# Reading a nanobody interface with a FISUMP domain-containing protein

The starting design is a nanobody (VHH) modelled against strands, loops and a helix of a FISUMP domain-containing protein from Reichenbachiella sp. Every structure and binding effect here is computed, not measured.

Target sequence: MNKIVWFFALCLPLNTLAQSEVLVDQRDDQSYGIGEVNGQIWMLENLNLETDLSKKLSTKEEIRYPQIKGRWYHMNELDSICPVDWRLPTADDWIGYFDLLSKMTGAAPKINSRKADITITKFSRHFDLFTADNPLNIVPAGIFQGSVFMYAPESADYWLQNLTTEKREQNNKGYKPVKISYPGKSHIHLFNEFTVIHSHDHHLELDEMELLRRFLIRCIKEDQ

Starting nanobody: EVQLQASGGGLVQAGGSLRLSCAASRSTYIIQTMGWYRQAPGKQRELVASISIGGSEAYPDSVKGRFAISRDNAENTVYLQMNSLKPEDTAVYYCNTEDDYNRFFWGQGTQVTVSS

Modelled complex:
């Protein structure tokens, strides 16, 4: 059972005493800040569990991007990636976060959802999703494609729960790539204008380059 | 459905240089990333260079310092300057785009041959 550990600043000089809430992952004893966002308890840091398939920044990249923390995970390791009693967010969990941001900023998001497709959420004006005080403490951490780190510091991608499995098929649409269909390989793409990409569906064809990609993990505490 | 037209390949001696270019057709979606990949016979396609709409560049170690990617956002055109070419760089080079829906579009490829 994963513990939520409450830290108290017992002997600090006055001013402000901060109460830190953390998740301790019993698999590796790492601690992650947690907090309530839109009625749910979220990790406020990216998962950093070491796995055979995950990637991490090199020393040079850590020096260049000291604000970027965590590991990037492959689609094949998602089934048990969150600690016990925690789960990957759904698209609806992220939509709830966008509704919170809309209330905080006065920006008016437009969310379109389709049966098996991607919703792009845009705000009515210039909005910096990655401000230092955003409620989820997210940064534009980029992705890995194979061993190549890319897209920092402009965007971030996170895996979503709605994963399913489907047999592979080839699609010949005037060009002959070999594609493997992986239904339910859903992720969200966060860009400065709060662009949301939810890639989902047992009929979605993945480009072979997508099979090399690794995205970040944020977990949400399960409901009782 | 972005259409991509690549050019600039050819035969070059080891140590030489080539410049590839690739123009993408207009799209109603944001072309977030433009890139170059290569595929040698019997090998998997590999990333050679990518450049985001914000100008962030990425390269594998095999070409860092020798290849430079650039992008003209107004013309939706990406370039690859390849210097200090080696026979190992011989491959078909493909340009690609990725839009803000994570859709990938590929050019037809252009052959680069580096003779020793």
């Amino acid at each position: 059972m994963n513990k939520i550990v409450w830290f108290f600043a017992l002997c600090l000089p006055l001013n402000t005493l901060a109460q830190s809430e953390v998740l301790v992952d019993q698999r590796d004893d790492q601690s992650y800040g947690i907090g309530e966002v839109n009625g749910q308890i979220w990790m406020l840091e990216n998962l950093n569990l070491e796995t055979d398939l995950s990637k991490k920044l090199s020393t040079k990249e850590e020096i260049r991007y000291p604000q970027i923390k965590g590991r990037w995970y492959h689609m094949n390791e998602l089934d048990s990636i969150c600690p016990v009693d925690w789960r990957l967010p759904t698209a609806d969990d992220w939509i709830g976060y966008f509704d919170l941001l809309s209330k905080m900023t006065g920006a008016a998001p437009k969310i379109n959802s389709r049966k098996a497709d991607i919703t792009i959420t845009k705000f009515s004006r210039h909005f910096d999703l990655f401000t230092a005080d955003n409620p989820l403490n997210i940064v534009p951490a980029g992705i890995f494609q194979g061993s190549v780190f890319m897209y920092a510091p402009e965007s971030a991608d996170y895996w979503l729960q709605n994963l399913t499995t489907e047999k592979r098929e080839q699609n010949n649409k005037g060009y002959k790539p070999v594609k493997i269909s992986y239904p339910g390989k859903s992720h969200i793409h966060l860009f400065n204008e709060f662009t949301v990409i939810h890639s989902h569906d047992h009929h979605l064809e993945l480009d072979e380059m997508e099979l090399l990609r690794r995205f970040l993990i944020r977990c949400i505490k399960e409901d009782q | 459905e972005v259409q991509l037209q690549a050019s600039g390949g050819g035969l070059v001696q080891a140590g030489g240089s080539l410049r590839l270019s690739c123009a993408a057709s207009r799209s109603t979606y944001i072309i977030q990333t433009m890139g170059w990949y290569r595929q040698a016979p019997g090998k998997q396609r590999e990333l050679v260079a990518s450049i985001s709409i914000g100008g962030s560049e990425a390269y594998p170690d095999s070409v860092k310092g020798r290849f430079a990617i650039s992008r003209d956002n107004a013309e939706n055109t990406v370039y690859l300057q390849m210097n200090s070419l080696k026979p190992e760089d011989t491959a078909v080079y493909y340009c690609n785009t990725e839009d803000d829906y994570n859709r990938f579009f590929w050019g037809q490829g252009t052959q680069v041959t580096v003779s020793s």

Numbering runs sequentially along each chain, without an antibody scheme. Residues belong to the nanobody unless marked as the target's.

Thr33 in CDR1 and Glu98 in CDR3 hydrogen-bond to target Tyr151, and Glu98 forms a salt bridge with target Arg213. In CDR2, Ser52 and Ser56 meet target Glu154, while Ala58 rests on target Met150. Phe104 and framework Trp106 lie near target Met209, and framework Leu47 covers target Val148.

Each design is built from and compared with the template, the best design so far.

## Design 1: Thr33Tyr

Problem: Would Thr33Tyr lose grip on the target?

Solution: No, its predicted grip tightens. This CDR1 position gives up a hydrogen bond to target Tyr151 but still lies against it, and now hydrogen-bonds to target Ser155. Tyrosine's longer reach may suit this loop. The design becomes the template.

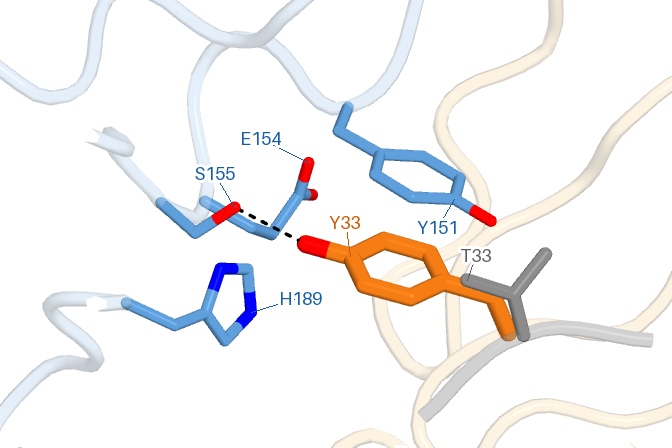
Thr33Tyr near target Tyr151 and Ser155, with the old side chain gray, the new one orange and target residues blue. Only one of the repeated predictions is pictured each time, with dashes for its possible hydrogen bonds; a bond that most other predictions lack is treated as absent in the text.

## Design 2: Asp100Glu

Problem: Which direction does binding move with Asp100Glu?

Solution: Nowhere; the prediction stays about flat. In CDR3, aspartate touches target Phe191 and Phe194, whereas the longer glutamate keeps only Phe194. The charge is conserved, and the template stands.

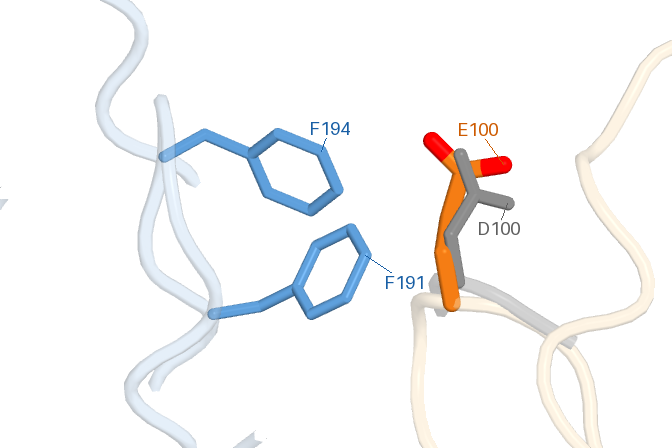
Asp100Glu beside target Phe191 and Phe194.

## Design 3: Asp100Gly

Problem: Might Asp100Gly be expected to bind more poorly?

Solution: No; modelled binding is similar. Glycine only grazes target His189, Phe194 and Val196. The acid apparently contributes little against this largely nonpolar patch. The template is unchanged.

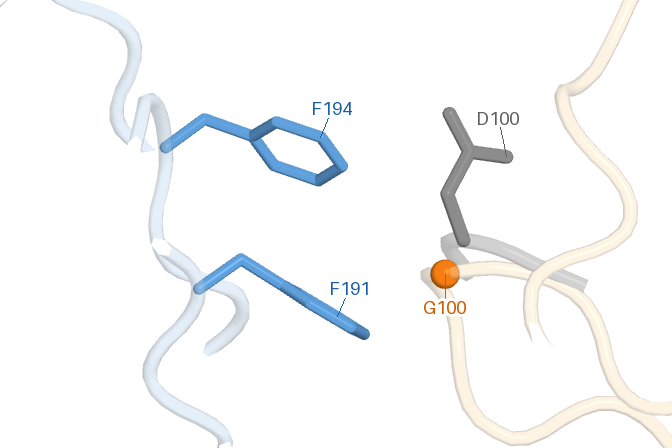
Asp100Gly with target Phe191 and Phe194.

## Design 4: Tyr33Gly, Gly54Thr, Asp100Glu

Problem: Would Tyr33Gly with Gly54Thr and Asp100Glu weaken the grip?

Solution: No, the computed grip stays about the same. Gly33 loses the bond to target Ser155 and scarcely reaches target Tyr151. In CDR2, Thr54 turns a faint contact with target Glu154 into hydrogen bonds, while Glu100 touches target Phe194. Gains and losses may cancel. Nothing carries forward.

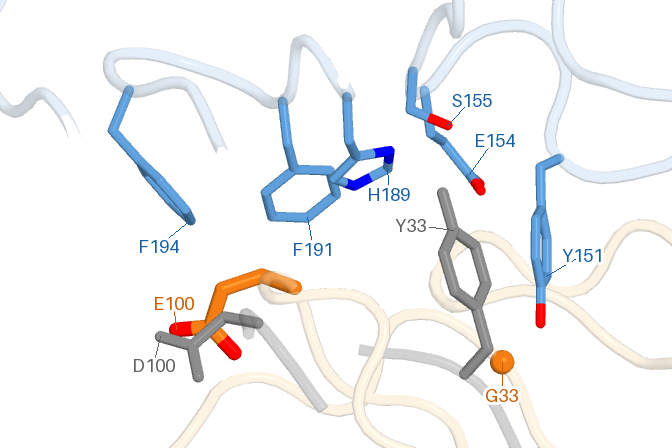
Tyr33Gly and Asp100Glu among target Tyr151, Ser155, Phe191 and Phe194.

## Design 5: Glu98Asp, Tyr101Arg, Phe104Tyr

Problem: Which way does binding move with Glu98Asp, Tyr101Arg and Phe104Tyr in CDR3?

Solution: Sharply downward, by prediction. The shorter Asp98 loses its bonds to target Tyr151 and Arg213. Arg101 abandons the nonpolar contact with target Ile120. Tyr104 hydrogen-bonds to target Arg213 but leaves target Asp207 and Glu210. Any of these could contribute, and the template stays.

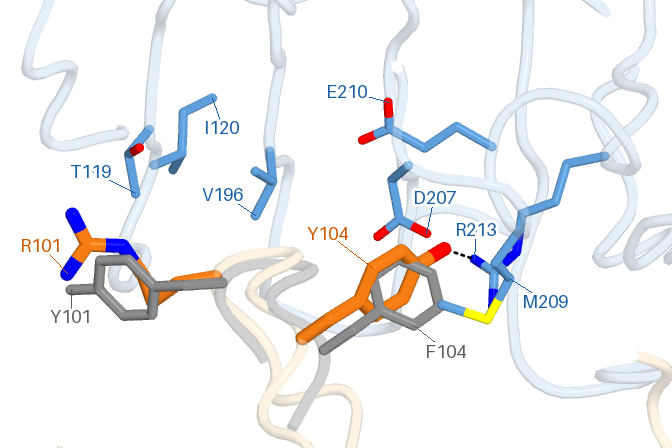
Tyr101Arg and Phe104Tyr near target Ile120, Asp207, Glu210 and Arg213.

## Design 6: Ala58Leu

Problem: Might Ala58Leu bind the target more poorly?

Solution: Yes, much poorer binding is expected. Leucine touches target Met150 just as alanine does, but Leu47 separates from target Gln145 and Val148, and Pro60 also leaves Val148. The added bulk probably wedges the framework away from this strand. The template keeps Ala58.

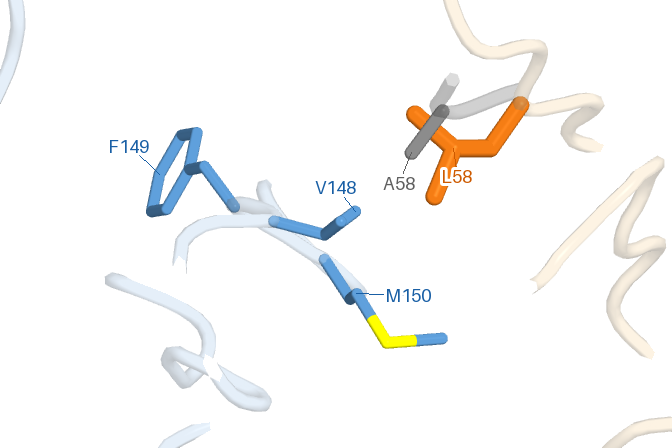
Ala58Leu beside target Val148, Phe149 and Met150.

## Design 7: Tyr33Asp, Ser56Asn, Asp100Glu

Problem: Would Tyr33Asp, Ser56Asn and Asp100Glu loosen the hold?

Solution: Yes, the modelled hold loosens greatly. Asp33 hydrogen-bonds to target Tyr151 instead of target Ser155, Asn56 preserves the bond to target Glu154, and Glu100 skims target Phe194. These contacts explain little. Asp100Glu alone is neutral, so one suspect is the cost of burying Asp33's charge. The template stands.

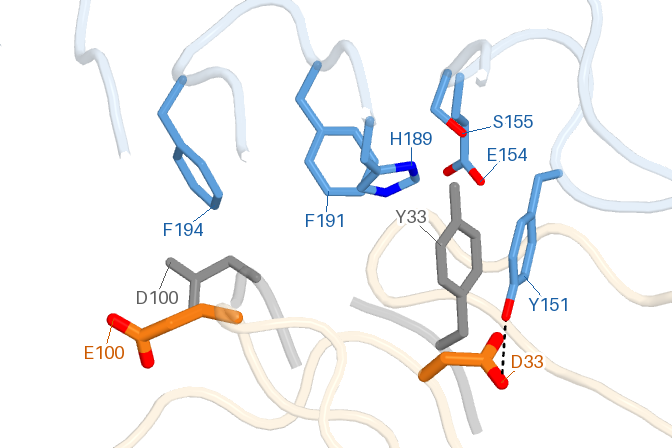
Tyr33Asp and Asp100Glu with target Tyr151, Glu154, Ser155 and Phe194.

## Design 8: Gln32Phe, Ser56Tyr, Asp100Glu

Problem: Where does binding go with Gln32Phe, Ser56Tyr and Asp100Glu?

Solution: Upward, in the prediction. In CDR1, Gln32 touches target Phe191, while Phe32 also reaches target His189 and Phe194. Tyr56 trades a hydrogen bond to target Glu154 for a place against that residue and target Pro153. Glu100 makes only glancing contact. The new rings plausibly bury more nonpolar surface, though neither is tested alone. All three replacements enter the template.

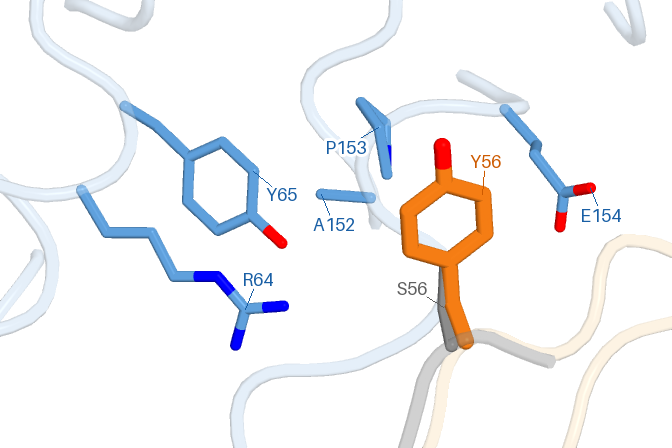
Ser56Tyr beside target Ala152, Pro153 and Glu154.

## Design 9: Ile30Arg, Phe32Leu, Gly54Asp

Problem: Should Ile30Arg, Phe32Leu and Gly54Asp be expected to impair binding?

Solution: No; computed binding is similar. Arg30 largely withdraws from target Phe194, Leu32 retains only target Phe191, and Asp54 replaces a backbone hydrogen bond to target Glu154 with a like-charge encounter. Tyr101 regains target Ile120, but the contacts do not really explain the tolerance. The template is retained.

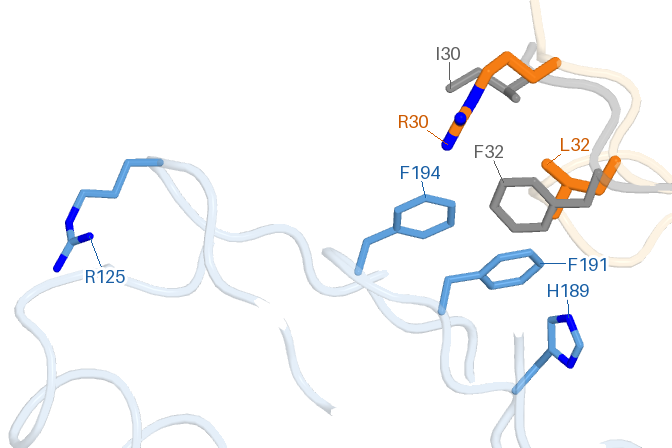
Ile30Arg and Phe32Leu near target His189, Phe191 and Phe194.

## Design 10: Glu98Trp

Problem: Would Glu98Trp lose grip on the target?

Solution: Yes, its predicted grip is far looser. Tryptophan presses against target Ile143, Tyr151 and Arg213, but glutamate's hydrogen bond to Tyr151 and salt bridge with Arg213 vanish. Bulk seems a poor substitute for a carboxylate here. Glu98 stays in the template.

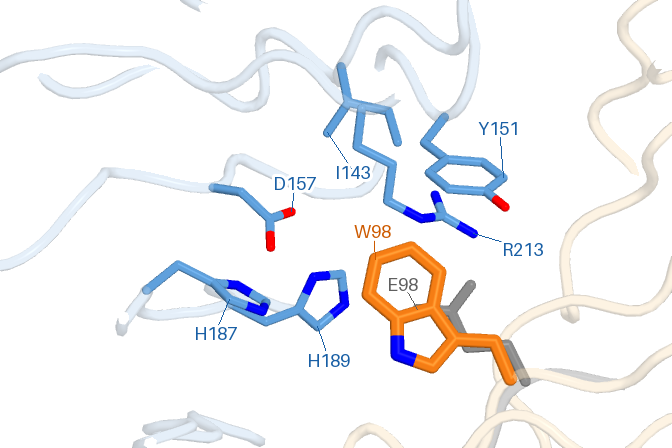
Glu98Trp among target Ile143, Tyr151 and Arg213.

## Design 11: Tyr33Ala, Asn96Trp, Arg103Asp

Problem: Which direction does binding take with Tyr33Ala, Asn96Trp and Arg103Asp?

Solution: Upward, as modelled. Ala33 keeps target Tyr151 while giving up target Ser155, His189 and Phe191. Its neighbor Phe32 now reaches target Tyr151 and Glu154, perhaps using the freed space. In CDR3, Trp96 brushes target Tyr151 and Arg213, where asparagine has no steady contact. Position 103 has none before or after. Credit cannot be divided, and all three replacements join the template.

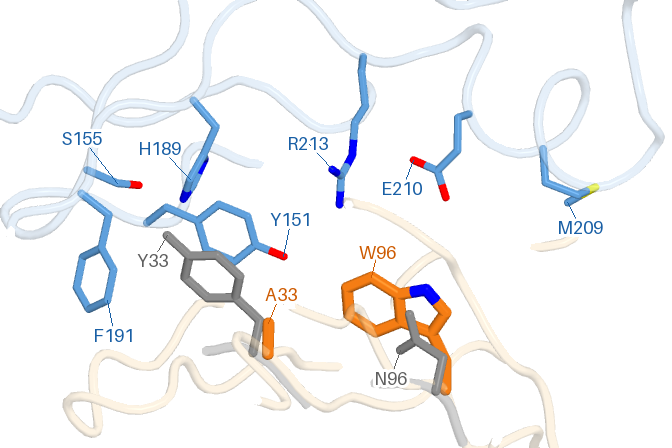
Tyr33Ala and Asn96Trp near target Tyr151, Ser155, His189 and Arg213.

## Design 12: Tyr56Trp

Problem: Might Tyr56Trp bind more poorly?

Solution: No; expected binding is similar. Both rings lie against target Pro153 and Glu154, so either seems to cover this loop adequately. A salt bridge appears between framework Arg45 and target Glu208 without a clear benefit. The template keeps Tyr56.

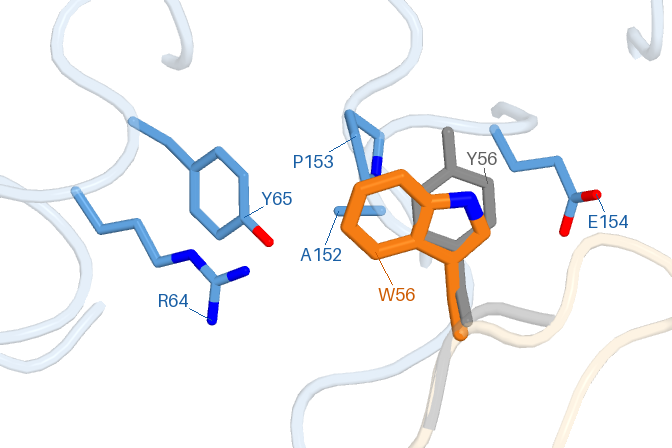
Tyr56Trp beside target Pro153 and Glu154.

## Design 13: Tyr29Met, Ser50Phe, Tyr59Asp

Problem: Would Tyr29Met, Ser50Phe and Tyr59Asp slacken the grip?

Solution: Yes, considerably, by prediction. Met29 in CDR1 and Asp59 in CDR2 lose faint contacts with target Lys115 and Val148, respectively. Phe50 presses onto target Met150 and Tyr151, where serine only brushes Met150. Meanwhile Ala58 loses target Met150 and Leu47 loses target Gln145. Crowding is one possible cause. The template stands.

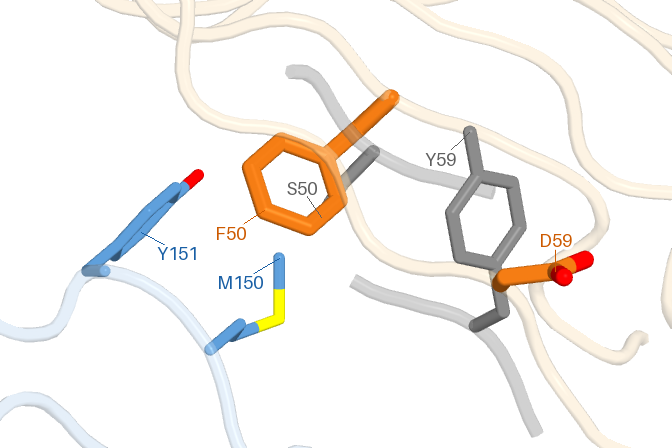
Ser50Phe and Tyr59Asp with target Met150 and Tyr151.

## Design 14: Glu98Trp, Glu100Ile, Phe104Met

Problem: Which way does binding move with Glu98Trp, Glu100Ile and Phe104Met?

Solution: Steeply downward in the computation. The nanobody shifts, and Trp98 again forfeits the bonds to target Tyr151 and Arg213. Ile100 gains target Ile120 but loses the template's salt bridge to target Lys122. Met104 keeps target Arg213 but leaves target Glu210. Design 10 suggests Glu98Trp could suffice for the decline. Nothing carries forward.

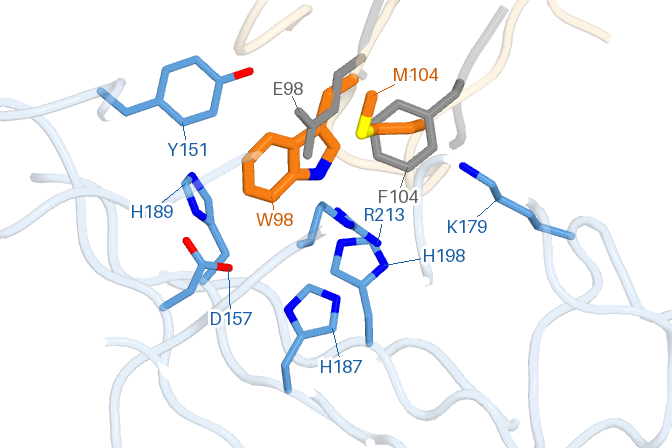
Glu98Trp and Phe104Met near target Tyr151, His189 and Arg213.

## Design 15: Ile30Arg, Phe32Ser, Gly54Ser

Problem: Might Ile30Arg, Phe32Ser and Gly54Ser give poorer binding?

Solution: Yes, much poorer binding is predicted. Arg30 leaves target Phe194, and Ser32 gives up target Glu154, His189, Phe191 and Phe194, merely skimming target Tyr151. Ser54 still hydrogen-bonds to target Glu154. Design 9 tolerates Arg30 alongside Leu32, which points tentatively to the loss of nonpolar bulk at 32. The template is unchanged.

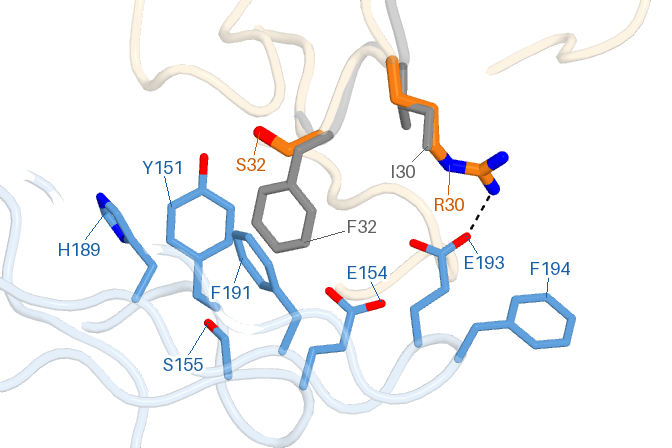
Ile30Arg and Phe32Ser among target Tyr151, His189, Phe191 and Phe194.

## Design 16: Gly54Phe, Tyr59Leu, Glu98Asp

Problem: Would Gly54Phe, Tyr59Leu and Glu98Asp cost the nanobody grip?

Solution: Yes, the modelled grip is far weaker. Phe54 rests on target Glu154 without the backbone hydrogen bond, and Leu59 drops a faint contact with target Val148. Asp98 retains its bonds to target Tyr151 and Arg213, yet Ile30 and Phe32 both leave target Phe194. Keeping those bonds with a shorter acid might displace CDR1, but no replacement is isolated. The template stays.

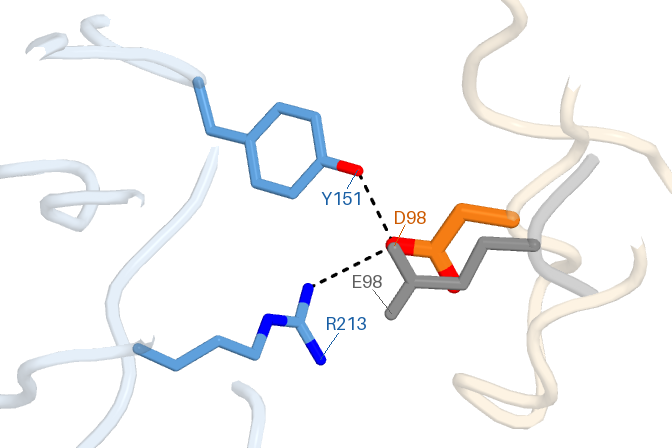
Glu98Asp with target Tyr151 and Arg213.

## Design 17: Tyr59Pro

Problem: Which direction does binding move with Tyr59Pro?

Solution: Downward, by prediction. Proline sits closer against target Val148 than tyrosine does, but Leu47, Phe32 and Ile53 lose target Gln145, Phe194 and Phe191, respectively. Every design replacing Tyr59 fares worse, so it may support the nanobody's shape. The template keeps it.

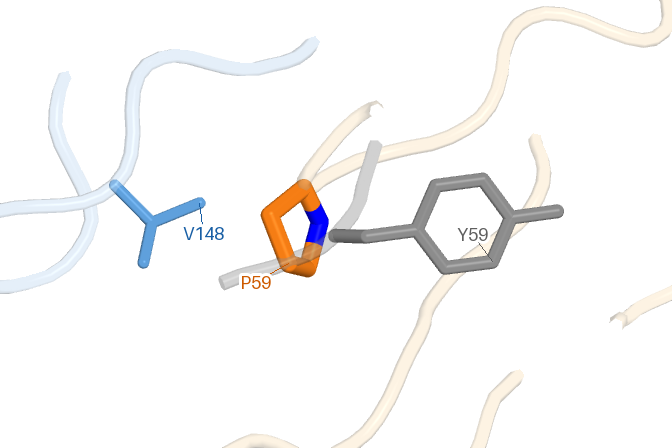
Tyr59Pro beside target Val148.

## Design 18: Gly54Gln

Problem: Might Gly54Gln be expected to bind more poorly?

Solution: No; predicted binding is similar. Glutamine preserves the backbone hydrogen bond to target Glu154 and adds contact with that residue and target Phe191. The extra side chain appears to fit without helping, and the template keeps Gly54.

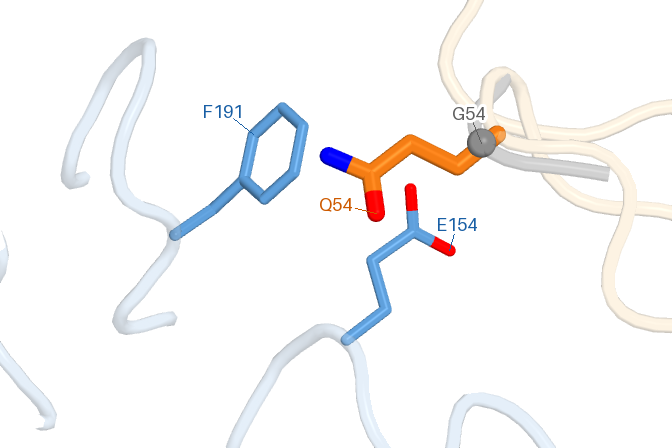
Gly54Gln near target Glu154 and Phe191.

## The final template

Design 11 is the best overall, with a confidently modelled interface and far better predicted binding than the start. It carries Gln32Phe, Thr33Ala, Ser56Tyr, Asn96Trp, Asp100Glu and Arg103Asp.

Final nanobody: EVQLQASGGGLVQAGGSLRLSCAASRSTYIIFAMGWYRQAPGKQRELVASISIGGYEAYPDSVKGRFAISRDNAENTVYLQMNSLKPEDTAVYYCWTEDEYNDFFWGQGTQVTVSS

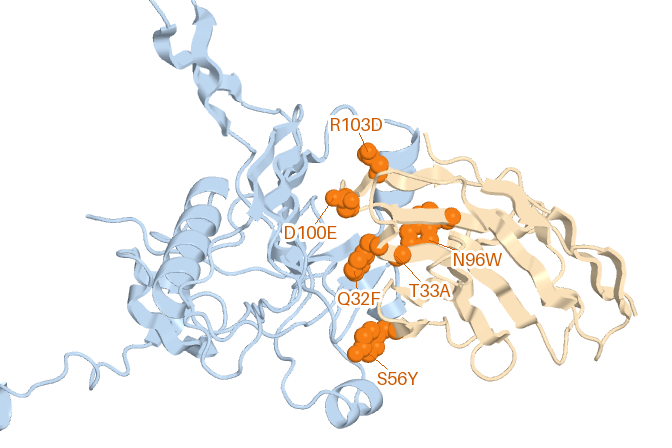
The final complex, with the target pale blue, the nanobody pale orange and side chains that differ from the start as orange spheres.

## What this target wants

The predictions favor glutamate at 98, linking target Tyr151 and Arg213, and a large nonpolar residue at 32 against the target's His189, Phe191 and Phe194 patch. Phenylalanine covers that patch most fully, and alanine at 33 works beside it. Tyrosine or tryptophan at 56 suits target Pro153 and Glu154, while a small residue at 58 seems to let Leu47 and Pro60 settle on target Val148.

Tyr101 against target Ile120 and Phe104 against target Glu210 and Arg213 persist, though neither is tested alone. Position 100 tolerates aspartate, glutamate or glycine, and position 54 accepts glutamine.

The predictions most clearly disfavor tryptophan at 98, leucine at 58 and proline at 59. Serine at 32, phenylalanine at 50 or 54, and aspartate at 33 or 98 are also suspect, but only from combined replacements. An added contact tends to disappoint when it displaces existing ones.